# Side-chain swaps in a minibinder against a DUF1150 protein

An asparagine on a helix of the target, the DUF1150 domain-containing protein from Rhodobacterales, met the starting binder in two ways: it formed a hydrogen bond with one side chain and lay against the aromatic ring of another. The rest of the site included a largely nonpolar strand, further helical surface and two glutamates.

Target sequence: MTQEEVTTTEQKIVYIREVAVDDLPEEVQEQAEGLKTLYAIGGEDGEQLALARDRELAFIVARQNGMEPHSVH

Starting minibinder, 79 residues: SILSEFGVSEYWMRQRLKKAIRRGASPGELRAKRNFLKNLLRAVLPDYSEAELDRLARRDFRRLFRQALREVRRERAAQ

The two are predicted to dock like this:
């Protein structure tokens, strides 16, 4: 084995979903500064991992964590 | 915080830490959460070295952990 390839053969699938700011906790709404939607990164089991201000950032965040992101409606 | 300035909320990480504290998560589980924080920082600070990202992650994780611990203790005392 020439590298640590064993650790790269499986990736966690995550879903990037638009979420309405009005449905989020007040603390998060205050951080949104007028935005109406944010982008949630969630696991297949419903685990809430991260929340980003735009779709491209959510994809970057997921990939930086070794995850395979997919957009959903 | 750095993450919020770049559009990534720390809210869910803090809630996940509170859950981990309530269940007595191992040091290994906590290190994994700190590594997740480092990866979030890497996403918003692409020009920082790995050493710089590690230092920021350790600092920010300590802050978040202390916040989560205080919230859990306060919630238990309110029963």
């Amino acid at each position: 084995m020439t590298q640590e390839e064993v650790t790269t053969t499986e990736q966690k699938i995550v879903y990037i979903r638009e979420v309405a700011v009005d449905d989020l906790p007040e603390e998060v709404q205050e951080q949104a500064e007028g935005l109406k939607t944010l982008y949630a990164i969630g696991g297949e089991d419903g685990e809430q991992l991260a929340l980003a201000r735009d779709r491209e950032l959510a994809f970057i965040v997921a990939r930086q964590n070794g995850m395979e992101p997919h957009s959903v409606h | 915080s750095i993450l919020s300035e770049f559009g990534v909320s720390e809210y869910w990480m803090r809630q996940r830490l509170k859950k981990a504290i309530r269940r007595g998560a191992s040091p290994g589980e906590l290190r994994a959460k700190r590594n997740f924080l480092k990866n979030l920082l890497r996403a918003v600070l692409p020009d920082y070295s790995e050493a710089e990202l590690d230092r920021l992650a350790r600092r920010d994780f300590r802050r978040l952990f202390r916040q989560a611990l205080r919230e859990v203790r306060r919630e238990r005392a309110a029963q």

All structures and binding effects described here were predicted by computation, and none was measured at the bench. Each design was made from, and compared with, the best one so far, called the parent. Swaps always refer to binder residues.

## R14→M

Due to R14→M, the predicted interaction was undermined. In the parent, R14 on binder helix 2 formed a salt bridge with target E27. The uncharged methionine found no lasting partner, and binder S9 also stopped resting against target L51. The parent was retained.

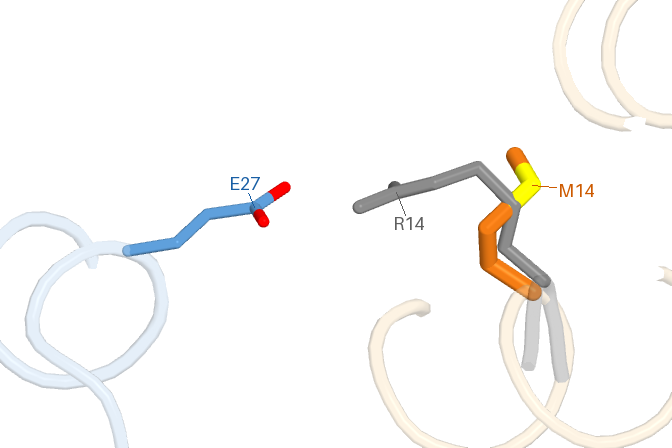
R14→M near target E27, with the old side chain in gray, the new one in orange and the target residue in blue. Only one of the repeated predictions is pictured each time, with dashes for its possible hydrogen bonds; a bond that most other predictions lack is treated as absent in the text.

## N39→L

With N39→L, computed binding went down sharply. N39, on binder helix 3, had lain against target Q64 and N65 and hydrogen-bonded to the latter. Leucine is similar in size but cannot make that bond. This was a plausible cause, although the variant could not be placed reliably on the target.

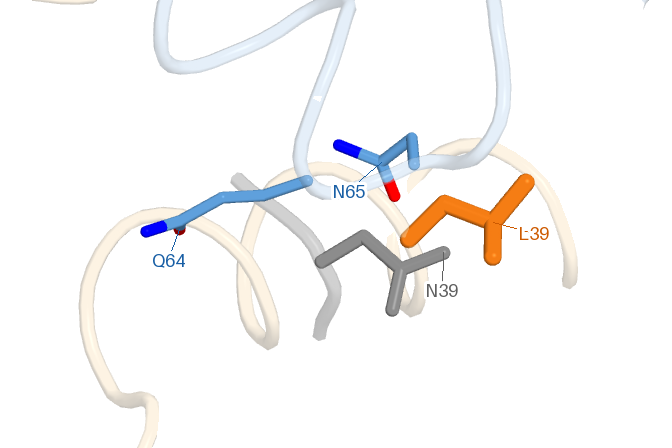
N39→L with target Q64 and N65.

## R42→D

When R42→D was introduced, predicted binding stayed about the same. The arginine on helix 3 had leaned on target Q64, which the shorter aspartate only grazed. Neither that contact nor the positive charge appeared essential, and the parent stood.

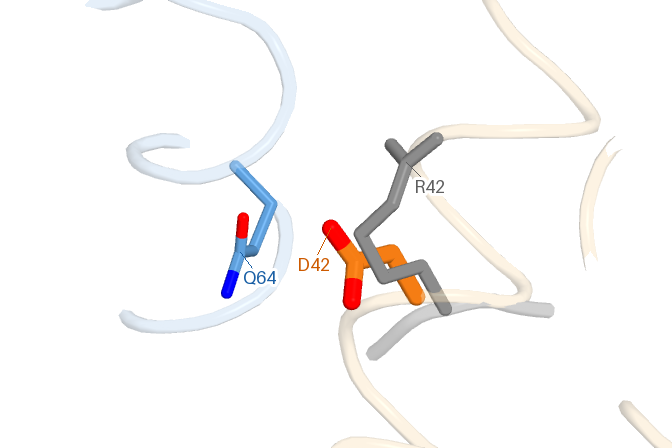
R42→D beside target Q64.

## G7→M

The main effect of G7→M was to weaken the modelled interaction. G7, in a binder loop, had made a backbone-to-backbone hydrogen bond with target R53. The variant gave no dependable bound structure. Glycine may have allowed a loop shape or a close approach that methionine could not match.

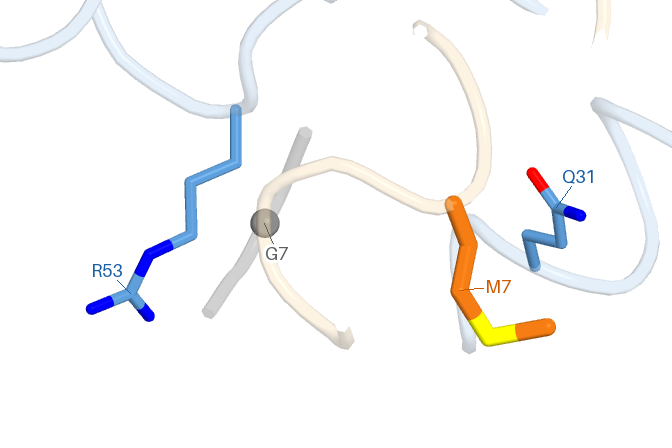
G7→M laid onto the parent's pose, with target Q31 and R53.

## V44→M

The V44→M variant's expected affinity sank below the parent's. V44, on helix 3, had only brushed target L57, and the variant's placement was uncertain. So light a contact did not explain the loss.

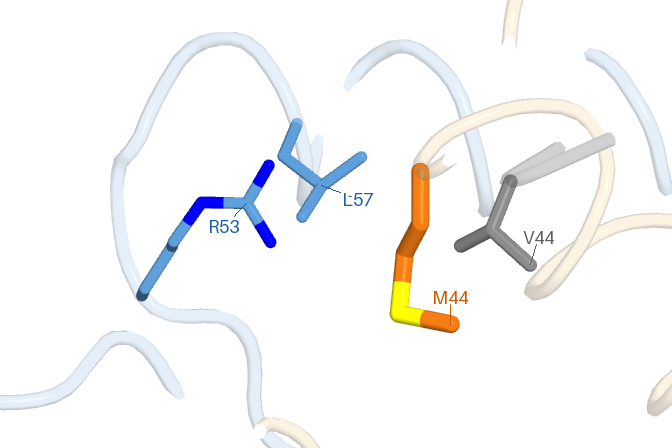
V44→M with target R53 and L57.

## S4→E

It seemed from the prediction that S4→E left affinity higher. S4, on helix 1, had made no persistent contact, whereas glutamate lay against target Q31 and hydrogen-bonded to it. The longer side chain presumably spanned a gap that serine could not. This design became the parent.

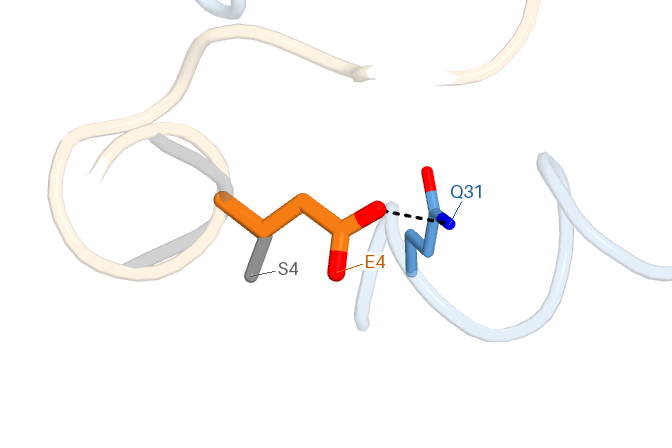
S4→E beside target Q31.

## Y11→L + R16→S

Owing to Y11→L + R16→S, the computed interaction was severely undermined. On helix 2, Y11 had covered target P25 and V28, while R16 had lain along target E47 and L49 and formed a salt bridge with E47. No trustworthy pose emerged for the variant. The smaller side chains probably gave up these contacts, but the loss could not be assigned to either swap.

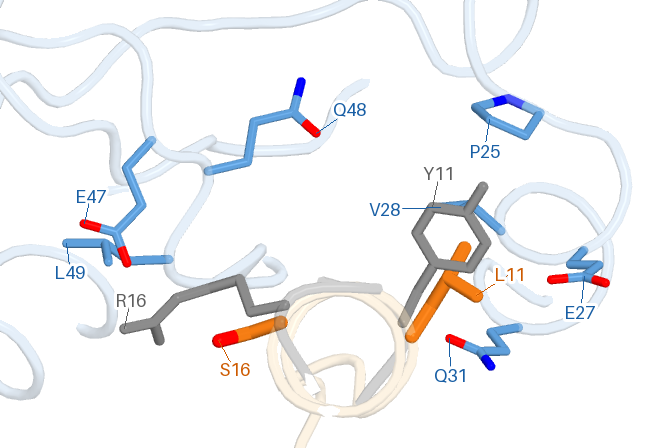
Y11→L + R16→S with target P25, E27, V28, Q31, E47, Q48 and L49.

## F6→H

With F6→H, predicted binding stayed put. Phenylalanine and histidine alike only skimmed target L57 from helix 1, which suggested that the ring's polarity mattered little here. The swap was not kept.

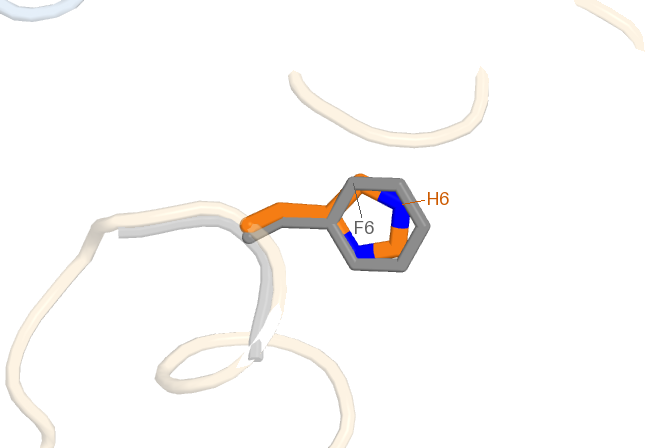
F6→H, with no target residue near enough to be drawn.

## W12→P

When W12→P was introduced, modelled binding improved. W12, early in helix 2, had contacted target Q48, L49, A50 and L51. Proline kept all of these but L49, and binder A43 lost its contact with target Q64, so the contacts alone did not explain the gain. A compact residue may have fitted more easily against the target strand, and proline is often tolerated in a helix's first turn. This design, which also carried E4, became the parent.

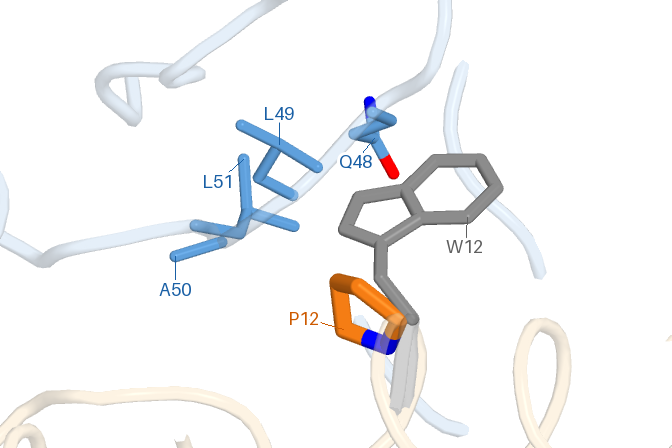
W12→P with target Q48, L49, A50 and L51.

## N39→L + R42→V

The key point about N39→L + R42→V was that it greatly weakened the predicted interaction. Leucine still touched target N65, but lost the hydrogen bond and the contact with target Q64, which valine scarcely reached. Binder L40 came away from target V61, while binder A43 regained Q64. The earlier single swaps pointed to position 39 as the likelier cause, although R42→V was not tested alone.

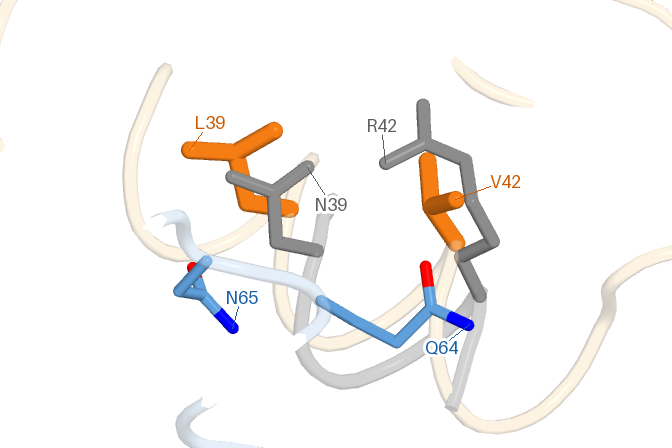
N39→L + R42→V with target Q64 and N65.

## P12→S

The P12→S variant's expected affinity stayed level with the parent's. Serine kept proline's contacts with target Q48 and A50, gave up target L51 and added a hydrogen bond to Q48. This suggested that small size, more than the proline ring, was the advantage over tryptophan. Proline was retained.

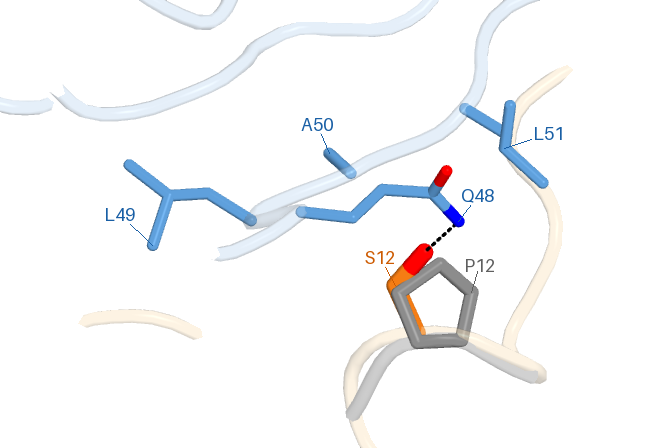
P12→S with target Q48, L49, A50 and L51.

## R16→M + L40→M

It appeared that R16→M + L40→M left computed affinity where it was. Binder M16 still rested on target L49 but lost the salt bridge to target E47, and M40 on helix 3 met target V61 as leucine had. Either the salt bridge was dispensable or the two swaps offset each other. The parent was unchanged.

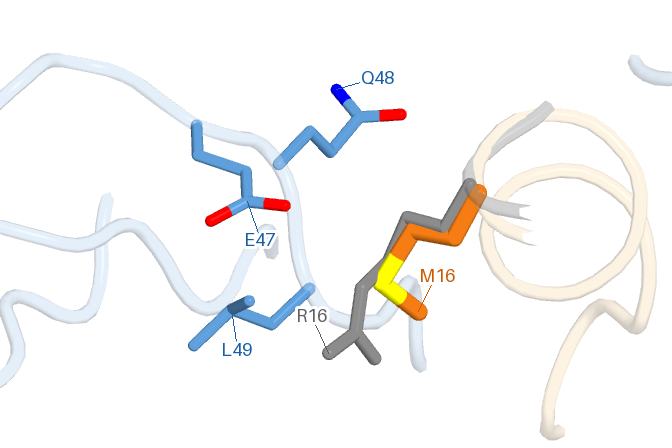
R16→M with target E47, Q48 and L49.

## F6→W

After F6→W, the predicted interaction was undisturbed. F6 had made only glancing contact with target R53 and L57. Tryptophan showed a hydrogen bond to R53, but through its backbone, which again suggested that the choice of ring counted for little. F6 was kept.

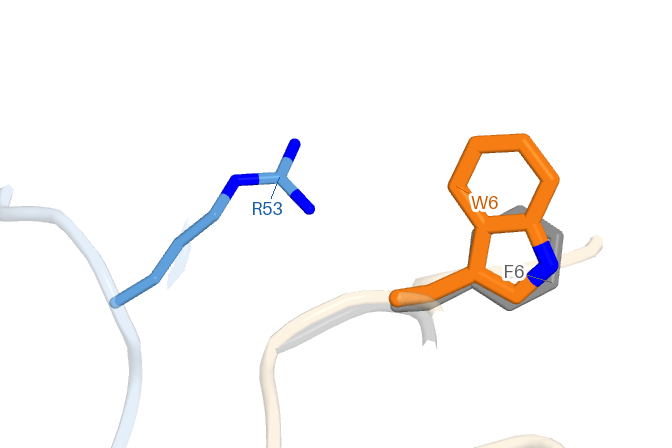
F6→W beside target R53.

## N39→Y

With N39→Y, modelled binding went down steeply. Tyrosine still lay against target Q64 and N65, but the hydrogen bond to N65 was gone. As with leucine, contact alone apparently could not replace the asparagine's small, well-placed amide.

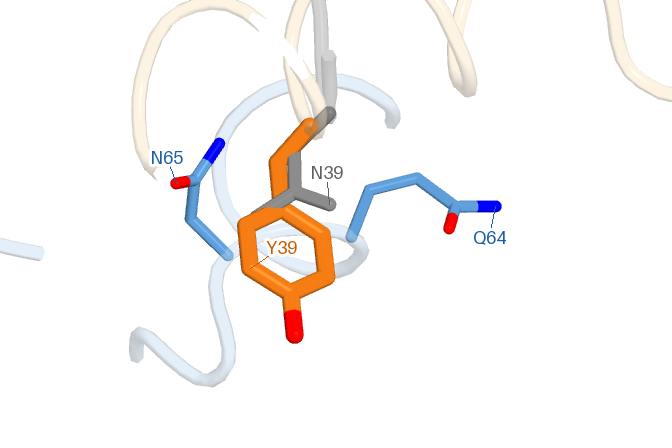
N39→Y with target Q64 and N65.

## F36→V

When F36→V was introduced, predicted binding weakened greatly. From helix 3, the F36 ring had spanned target L49, N65 and M67, whereas valine hardly reached the first two. Binder N39 also lost its hydrogen bond to target N65, and a renewed contact between binder A43 and target Q64 did not compensate. The ring probably both filled this patch and steadied the neighbouring bond.

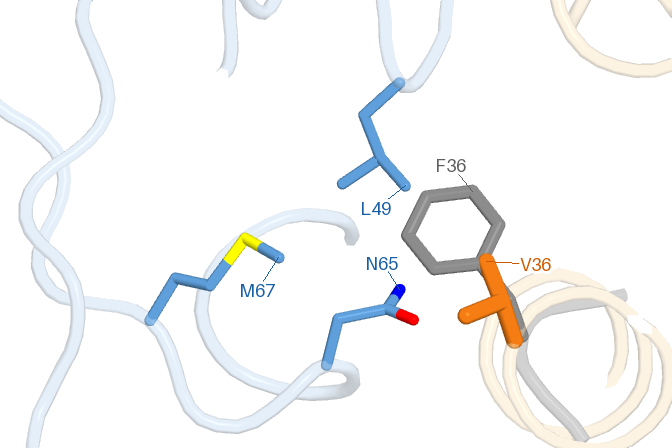
F36→V with target L49, N65 and M67.

## N35→Q + L40→M

The net effect of N35→Q + L40→M was to strengthen the computed interaction. Position 35, on helix 3, had no stable target contact before or after, and position 40 stayed against target V61. The gains lay elsewhere: binder F36 reached target A50, and binder R42 hydrogen-bonded to target Q64. The helix may have settled differently, but neither swap was tested alone, so neither could be credited. Both were kept.

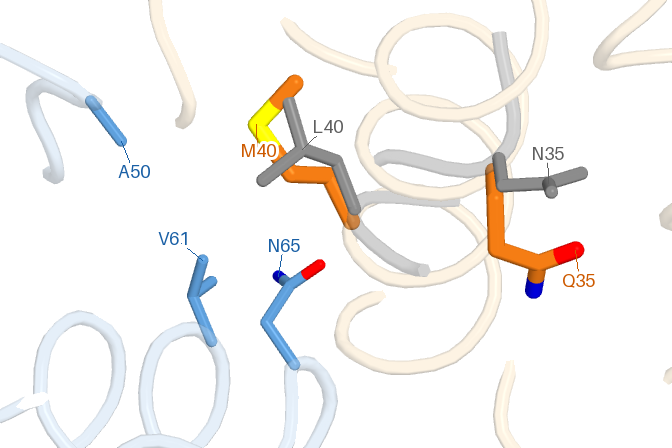
N35→Q + L40→M with target A50, V61 and N65.

## S4→E + W12→P + N35→Q + L40→M

The best design overall combined these four swaps. It was predicted to bind far better than the start, and its interface was modelled with confidence.

Final sequence: SILEEFGVSEYPMRQRLKKAIRRGASPGELRAKRQFLKNMLRAVLPDYSEAELDRLARRDFRRLFRQALREVRRERAAQ

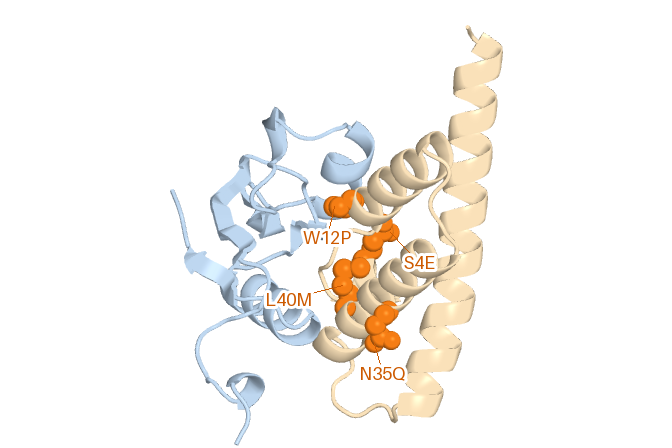
The whole final complex, with the target in pale blue, the binder in pale orange and the side chains that differ from the start as orange spheres.

## What the predictions favored

The predictions depended most clearly on two neighbours on binder helix 3: a phenylalanine at 36, spread over target L49, A50, N65 and M67, and an asparagine at 39, hydrogen-bonded to target N65. They also favored glycine at binder position 7, backbone-bonded to target R53, arginine at 14 opposite target E27, glutamate at 4 within reach of target Q31, and a small residue such as proline or serine at 12. Binder Y11 with R16, and Q35 with M40, were supported only as pairs. Binder positions 6 and 42 tolerated the single swaps tried.

The changes to avoid, by these predictions, were a small side chain at binder position 36, loss of the amide at 39, shortening 11 and 16 together, tryptophan at 12, and methionine at 7, 14 or 44.